Trials of a minibinder against the LprI-like N-terminal domain protein of Acinetobacter

The target is a lysozyme inhibitor LprI-like N-terminal domain-containing protein from Acinetobacter.

Target sequence: MVKNIRYLMAGILLVGSTLSYANMDKCIKLNSQTELNKCATQSLSIVEGQIGRVYQKYLKELNDREQNQLRESQRLWVQFKEKDCAFEASPVKGGSMHSYVLSACLIDRTEKRITELENMMNCSNGTEPSCL

Starting binder, the first parent: SEMEEELRRVLAEVEEIFERADEILKTLKDKDLAWRIRFFIRLIRKHVPKMIEAYEASKTSEDGKELFKGYARFIRWAMGSLRDLLEAA

Structure prediction before any mutation:
Amino acid sequence: MVKNIRYLMAGILLVGSTLSYANMDKCIKLNSQTELNKCATQSLSIVEGQIGRVYQKYLKELNDREQNQLRESQRLWVQFKEKDCAFEASPVKGGSMHSYVLSACLIDRTEKRITELENMMNCSNGTEPSCL
Amino acid sequence: SEMEEELRRVLAEVEEIFERADEILKTLKDKDLAWRIRFFIRLIRKHVPKMIEAYEASKTSEDGKELFKGYARFIRWAMGSLRDLLEAA
């Protein structure tokens, strides 16, 4: 029962989202809530740099009209993630865990958006039916 | 082992505080306080499996031992916050 499930879980954890997972695991090892919160905030900065690079790379592949559409989409997505994660973290606002909870929410949504942007960019090759 | 004893103790404390929270929520009229209590229940419930997974890894690695200690500590911090909310109820 347990052995085969462990191999599957380990493979999933190591392949798809290991960078994000590893960053949070790194933070959880720290001995204080202050260090945990700072680590989570620093991990968020890293992921925000990653999406910035993916976004700029995708913009370079688009014509002017397409660039305007992507800028608008991304601007709205940024507003959504900030408001949604602020709402989700509201129960702990003002508490010692707020920074961690907020950062974890933002990291998760940003990683998903990176995947979406990468999928869209790769679809520019015309290999996926859903790209149309 | 010391880690097995700690795991058992954390899980027992989680079970106890969840039962206490469920009792308080049955009659709690303060919607904001109830919302905060339910949030911490979800937070702890989300991290307990990670602690258990780290405990299993701790049997064969030092990294697993550090992860287990970290998750147990995080859950205890969250339980402390939950306990404070229950006392305010």

Every structure and every binding outcome described here is computed, not measured.

1. Trial 1 makes the swaps F39Q/F74Y, and predicted binding is much weaker, so the parent stays. In the parent, the binder's Phe39 on helix 2 lies against the target's Pro91, Val92 and Val101, while Phe74 on helix 3 fills a pocket lined by Ile28, Leu36, Met97 and Tyr100. Gln39 keeps only Pro91, and Tyr74 loses Leu36. The binder also shifts, and Trp77 lets go of Asn31 and Ser32. A likely reason is that both swaps bring polar groups to greasy surface, though the pair cannot be separated.

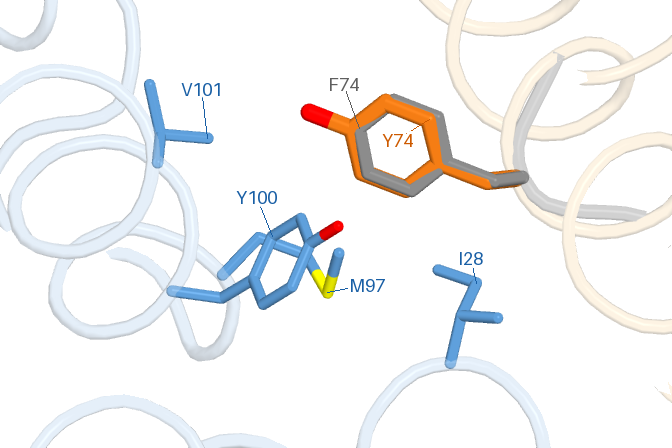
F74Y in close-up, with the old side chain in gray, the new one in orange and the target's Ile28, Met97, Tyr100 and Val101 in blue. Dashes in these pictures mark polar contacts in a single prediction; the text follows the consensus of the predictions, so the two can differ.

2. Trial 2 tests L67N/R73I on helix 3 of the same parent. The pair is predicted to impair binding, and neither swap is kept. Leu67 rests on the target's Asp25 and Lys29; Asn67 reaches only Asp25. Arg73 hydrogen-bonds to the backbone of Lys29 and Leu30 and to Asn31, whereas Ile73 makes no lasting contact. Isoleucine cannot form side-chain hydrogen bonds, which probably contributes. A new hydrogen bond from the binder's His47 to Tyr100 does not make up for the losses.

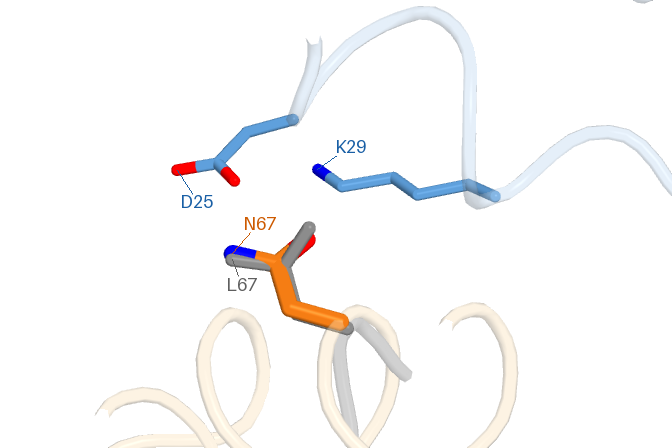
L67N beside the target's Asp25 and Lys29.

3. Trial 3 pairs L67Q with G70V, one helical turn apart on helix 3. Predicted binding is far weaker than the parent's, which is retained. Before the swaps, Leu67 covers Asp25 and Lys29, and Gly70 only grazes the target's Ile28. Afterwards the model cannot place the complex reliably, so no new contacts can be read. The added bulk of valine where the helix passes close to the target may be part of the problem, but the trial does not separate it from L67Q.

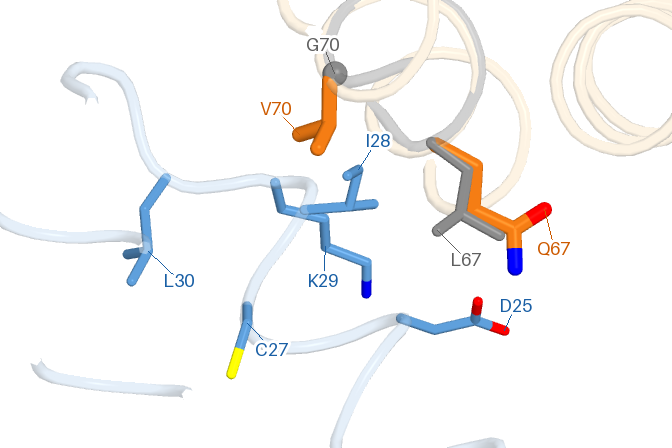
L67Q and G70V laid onto the earlier design's pose, near the target's Asp25, Cys27, Ile28, Lys29 and Leu30.

4. Trial 4 combines W35N/L67E/W77D, and predicted binding is greatly reduced; the parent is unchanged. Trp35 on helix 2 covers the target's Ser90 and Pro91, but Asn35 holds nothing steadily. Glu67 stays on Lys29 and leaves Asp25. Trp77, near the end of helix 3, spans Asn31, Ser32 and Gln33, while Asp77 merely brushes Met97. The binder moves, and its Lys50 forms a salt bridge with Asp25. The likeliest cost is the loss of two broad aromatic surfaces, although the share of each swap is unknown.

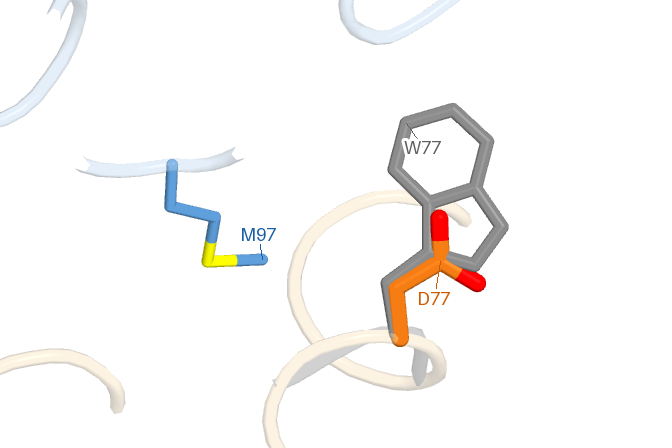
W77D near the target's Met97.

5. Trial 5 introduces F39Y/L67S. The result is a large predicted loss of binding, and the parent carries on. Phe39 starts out against Pro91, Val92 and Val101, and Leu67 against Asp25 and Lys29. With both changed, the model gives no dependable placement of the binder, so the fate of these contacts is unclear. Serine is smaller and more polar than leucine, which may weaken the helix 3 contact, but this trial alone cannot say which swap matters more.

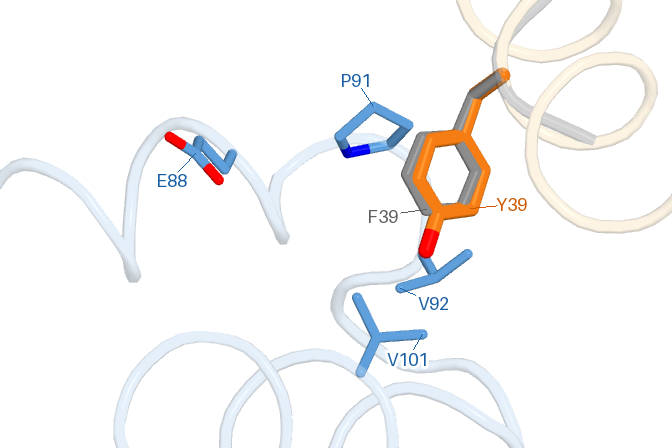
F39Y laid onto the earlier design's pose, by the target's Glu88, Pro91, Val92 and Val101.

6. Trial 6 swaps K50T/L67Y, and predicted binding is unchanged, so the parent is kept. Lys50, on helix 2, only skims the target's Tyr21, and Thr50 makes no steady contact. Tyr67 keeps Leu67's contacts with Asp25 and Lys29 and adds Lys26 and Ile28, while the binder shifts slightly in its seat. A large aromatic ring can plausibly stand in for leucine here, yet its wider reach brings no predicted gain in this pairing.

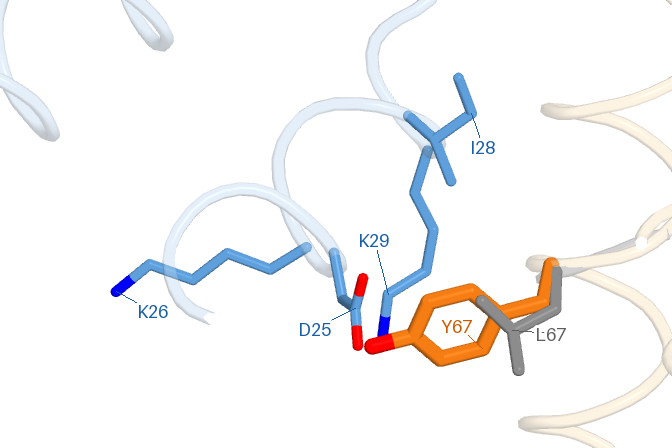
L67Y among the target's Asp25, Lys26, Ile28 and Lys29.

7. Trial 7 makes three swaps on helix 2, F39Y/F40V/K50W. Predicted binding is again level with the parent, which remains in place. Tyr39 holds Pro91 and Val92, trading Val101 for Leu19. Phe40 touches Val92, a contact the shorter Val40 does not keep. Trp50 settles on Tyr21 and Asn23, where Lys50 had little hold. Gains and losses may offset each other. F39Y is at least tolerable in this company, so it need not be what spoiled trial 5.

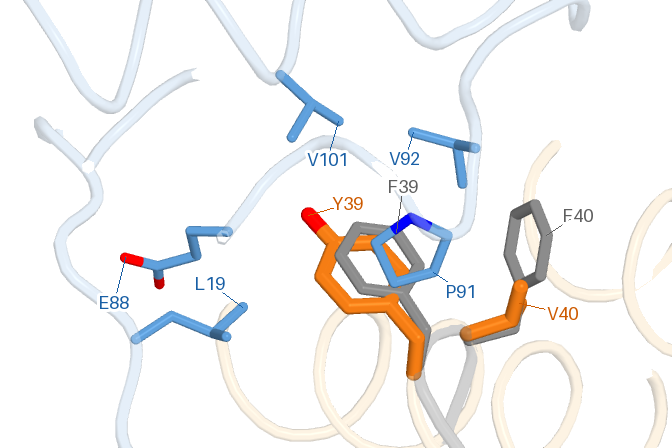
F39Y and F40V with the target's Leu19, Glu88, Pro91, Val92 and Val101.

8. Trial 8 brings together W35F/D63W/Y71M, and predicted binding is weaker; the parent holds. Phe35 stays on Pro91 but exchanges Ser90 for Phe87. Asp63, on helix 3, gives up its salt bridge with Lys29 as Trp63 turns to Tyr21. Tyr71 hydrogen-bonds to Asp25 and lies on Ile28; Met71 still touches both, without the hydrogen bond. The binder shifts, and Leu67 loses Lys29. Losing a charge pair and a hydrogen bond together probably hurts, though no swap is isolated.

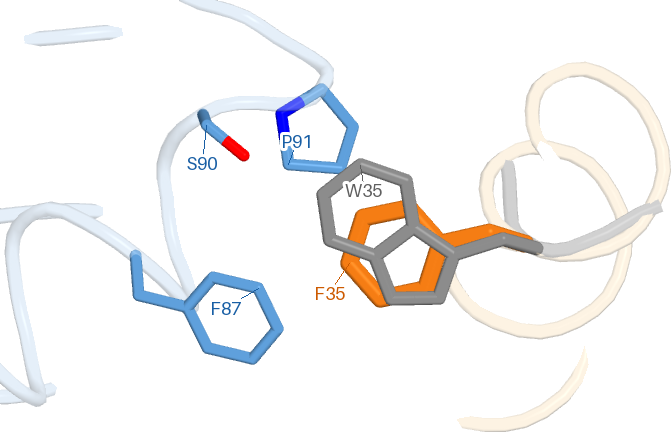
W35F near the target's Phe87, Ser90 and Pro91.

9. Trial 9 returns to two earlier positions with F39M/F74Y, and predicted binding is much reduced. The parent survives once more. Met39 keeps Pro91 but swaps Val92 and Val101 for Phe87 and Glu88. Tyr74 again keeps Ile28, Met97 and Tyr100 without Leu36. The binder is displaced, and Arg73 loses its hydrogen bond to the backbone of Lys29. F74Y has now accompanied two large losses, each time beside a change at position 39; its added hydroxyl may suit this greasy pocket poorly.

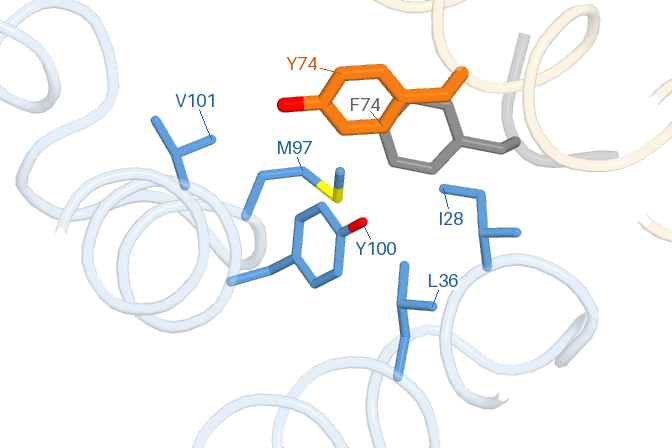
F74Y in the pocket formed by the target's Ile28, Leu36, Met97, Tyr100 and Val101.

10. Trial 10 swaps L11I/K69E, and predicted binding is improved. Both swaps carry forward into a new parent. Position 11 lies on helix 1, where leucine makes no steady contact and isoleucine just grazes the target's Leu8. Position 69, on helix 3, touches nothing before or after its charge is reversed. These contacts do not explain the gain, and the trial does not show which swap supplies it.

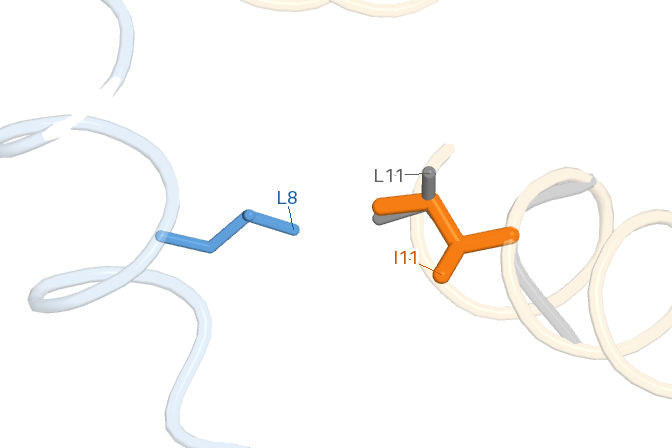
L11I near the target's Leu8.

11. Trial 11 adds P49A/K50R/S81E to that parent. The trio is predicted to improve binding and becomes part of the next parent. On helix 2, Ala49 moves from the target's Ile12 to Met9, and Arg50 skims Tyr21, Ala22, Asn23 and Met24. On helix 3, Ser81 had no steady contact; Glu81 hydrogen-bonds to Ser96 and lies against Met97. Trp77 gains a hydrogen bond to Gln33 while leaving Asn31 and Ser32. The new contacts of Glu81 are a plausible source of the gain, but the swaps are not tested apart.

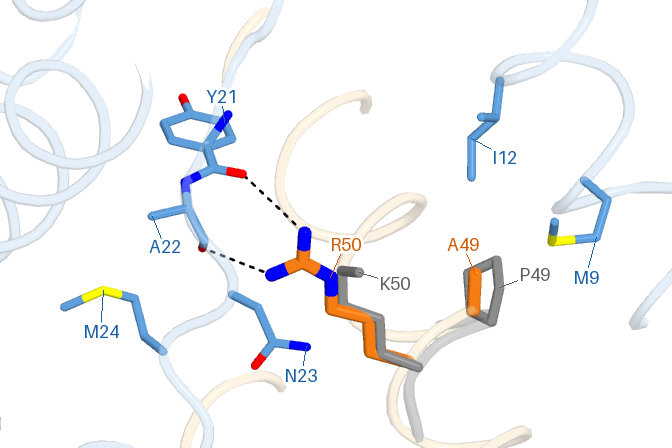
P49A and K50R around the target's Met9, Ile12, Tyr21, Ala22, Asn23 and Met24.

12. Trial 12 applies I52E/D84E to the updated parent, and predicted binding is stronger again. Both swaps are carried forward. Ile52, on helix 2, touches the target's Ile5, but Glu52 makes no steady contact. Position 84, at the end of helix 3, is free of the target throughout and keeps its negative charge. Leu43 also leaves Met97, and Trp77 leaves Leu36. The contacts therefore do not account for the improvement; the lost Ile5 contact is evidently not essential in this setting.

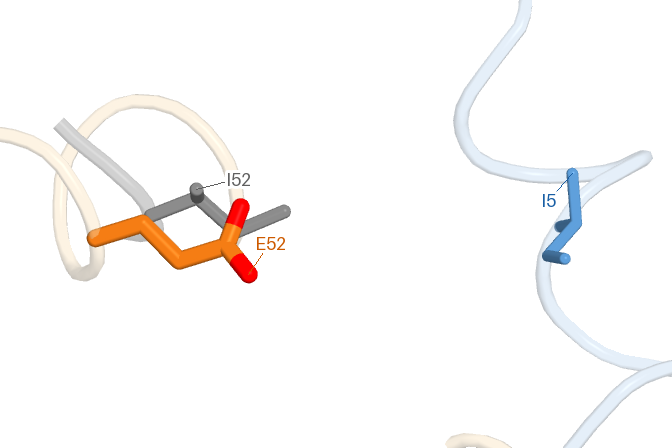
I52E near the target's Ile5.

13. Trial 13 alters three contact positions of the new parent, W35R/L67E/W77F, and predicted binding is far weaker. The parent is kept. Arg35 stays on Pro91 and hydrogen-bonds to Ser90. Glu67 still touches Asp25 and Lys29, but sets a second negative charge near Asp25. Trp77 contacts Gln33, Ser96 and Met97 and hydrogen-bonds to the first two; Phe77 retains only Met97. Repulsion at Asp25 and the smaller ring at position 77 are both likely costs, inseparable here.

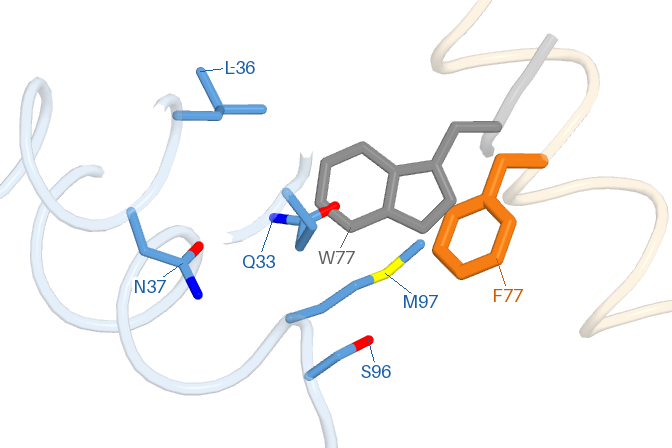
W77F beside the target's Gln33, Leu36, Asn37, Ser96 and Met97.

14. Trial 14 tries K46L/F74L, and predicted binding is reduced, leaving the parent as it was. Lys46, on helix 2, hydrogen-bonds to the backbone of Leu19 and lies along Tyr21. Leu46 keeps Tyr21 and finds Ser17, but cannot make that hydrogen bond. Phe74 touches Ile28, Met97 and Tyr100, whereas Leu74 reaches only Tyr100. Leucine is greasy too, so the loss at position 74 probably reflects size and shape, with K46L possibly contributing.

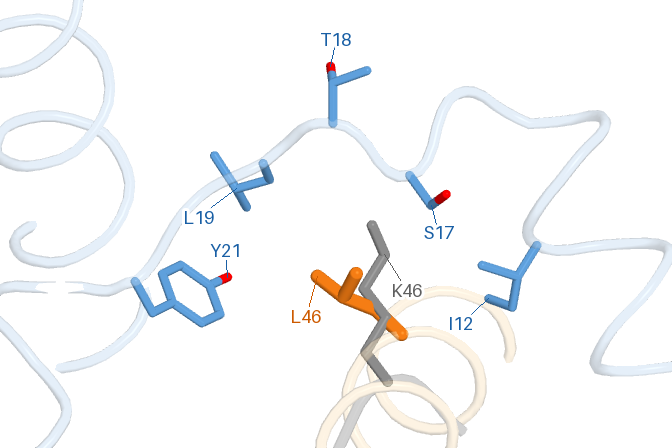
K46L near the target's Ile12, Ser17, Thr18, Leu19 and Tyr21.

15. Trial 15 keeps F74L but joins it to F40Y/H47L. Predicted binding is weaker, and the parent stands. Tyr40 holds Val92 but loses Met97. His47 lies on Tyr21 and Tyr100 and hydrogen-bonds to the latter; Leu47 only grazes Tyr100. Leu74 is again left with Tyr100 alone, and Lys46 loses both its contacts. The missing histidine hydrogen bond and the smaller side chain at position 74 may both matter.

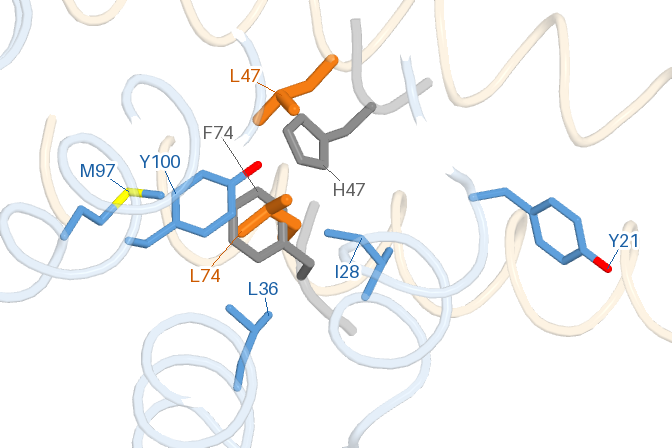
H47L and F74L among the target's Tyr21, Ile28, Leu36, Met97 and Tyr100.

16. Trial 16 makes the swaps E19Y/W77T, and predicted binding is much weaker, so neither is adopted. Position 19, on helix 1, has no steady target contact with either residue. Thr77 keeps Met97 but loses Gln33 and Ser96, including the hydrogen bonds to both. The binder shifts, and Lys46 drops its hydrogen bond to the backbone of Leu19. Since Tyr19 stays clear of the target, the loss of the broad tryptophan is the likelier cause, though not a proven one.

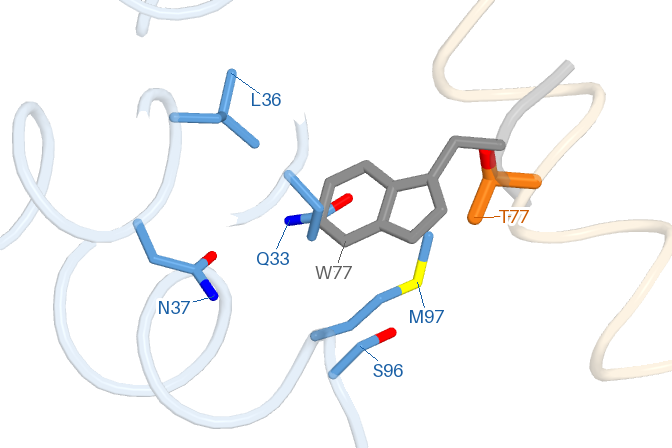
W77T near the target's Gln33, Leu36, Asn37, Ser96 and Met97.

The overall best is the design from trial 12, which carries L11I/P49A/K50R/I52E/K69E/S81E/D84E. Its predicted binding is far stronger than that of the starting binder.

Final binder: SEMEEELRRVIAEVEEIFERADEILKTLKDKDLAWRIRFFIRLIRKHVARMEEAYEASKTSEDGKELFEGYARFIRWAMGELRELLEAA

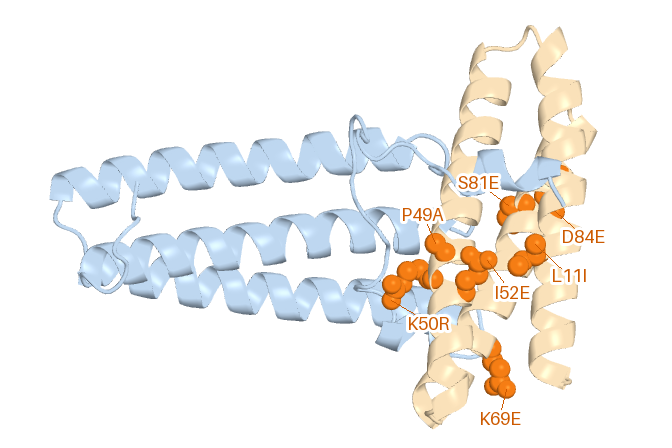
The whole final complex, with the target in pale blue, the binder in pale orange and the side chains that differ from the start as orange spheres.

What the predictions favor for this target is a two-helix face with a greasy, aromatic core and polar contacts around it. At position 74, phenylalanine suits the pocket of Ile28, Met97 and Tyr100; tyrosine and leucine both accompany losses. At position 77, tryptophan looks hard to replace, since Asp, Phe and Thr all come with large losses. Trp35 is also worth keeping on Ser90 and Pro91, though its replacements were never tested alone.

Position 39 favors an aromatic residue against Pro91 and Val92: tyrosine is tolerated in one combination, while Gln and Met appear only in much weaker designs. Position 67 favors leucine or tyrosine beside Asp25 and Lys29; Asn, Gln, Ser and Glu all occur in losing combinations, so small or polar replacements are best avoided.

Around this core, the predictions favor keeping Asp63 for Lys29, Tyr71 for Asp25, Arg73 for the Lys29–Asn31 stretch, Lys46 for the backbone of Leu19 and His47 for Tyr100. Arg50, which forms a salt bridge with Asp25 in the final model, and Glu81, which hydrogen-bonds to Ser96, both arrived in an improving group. The gains that came with swaps at positions 11, 52, 69 and 84 have no clear explanation in the contacts, so they are weaker guides for a new design.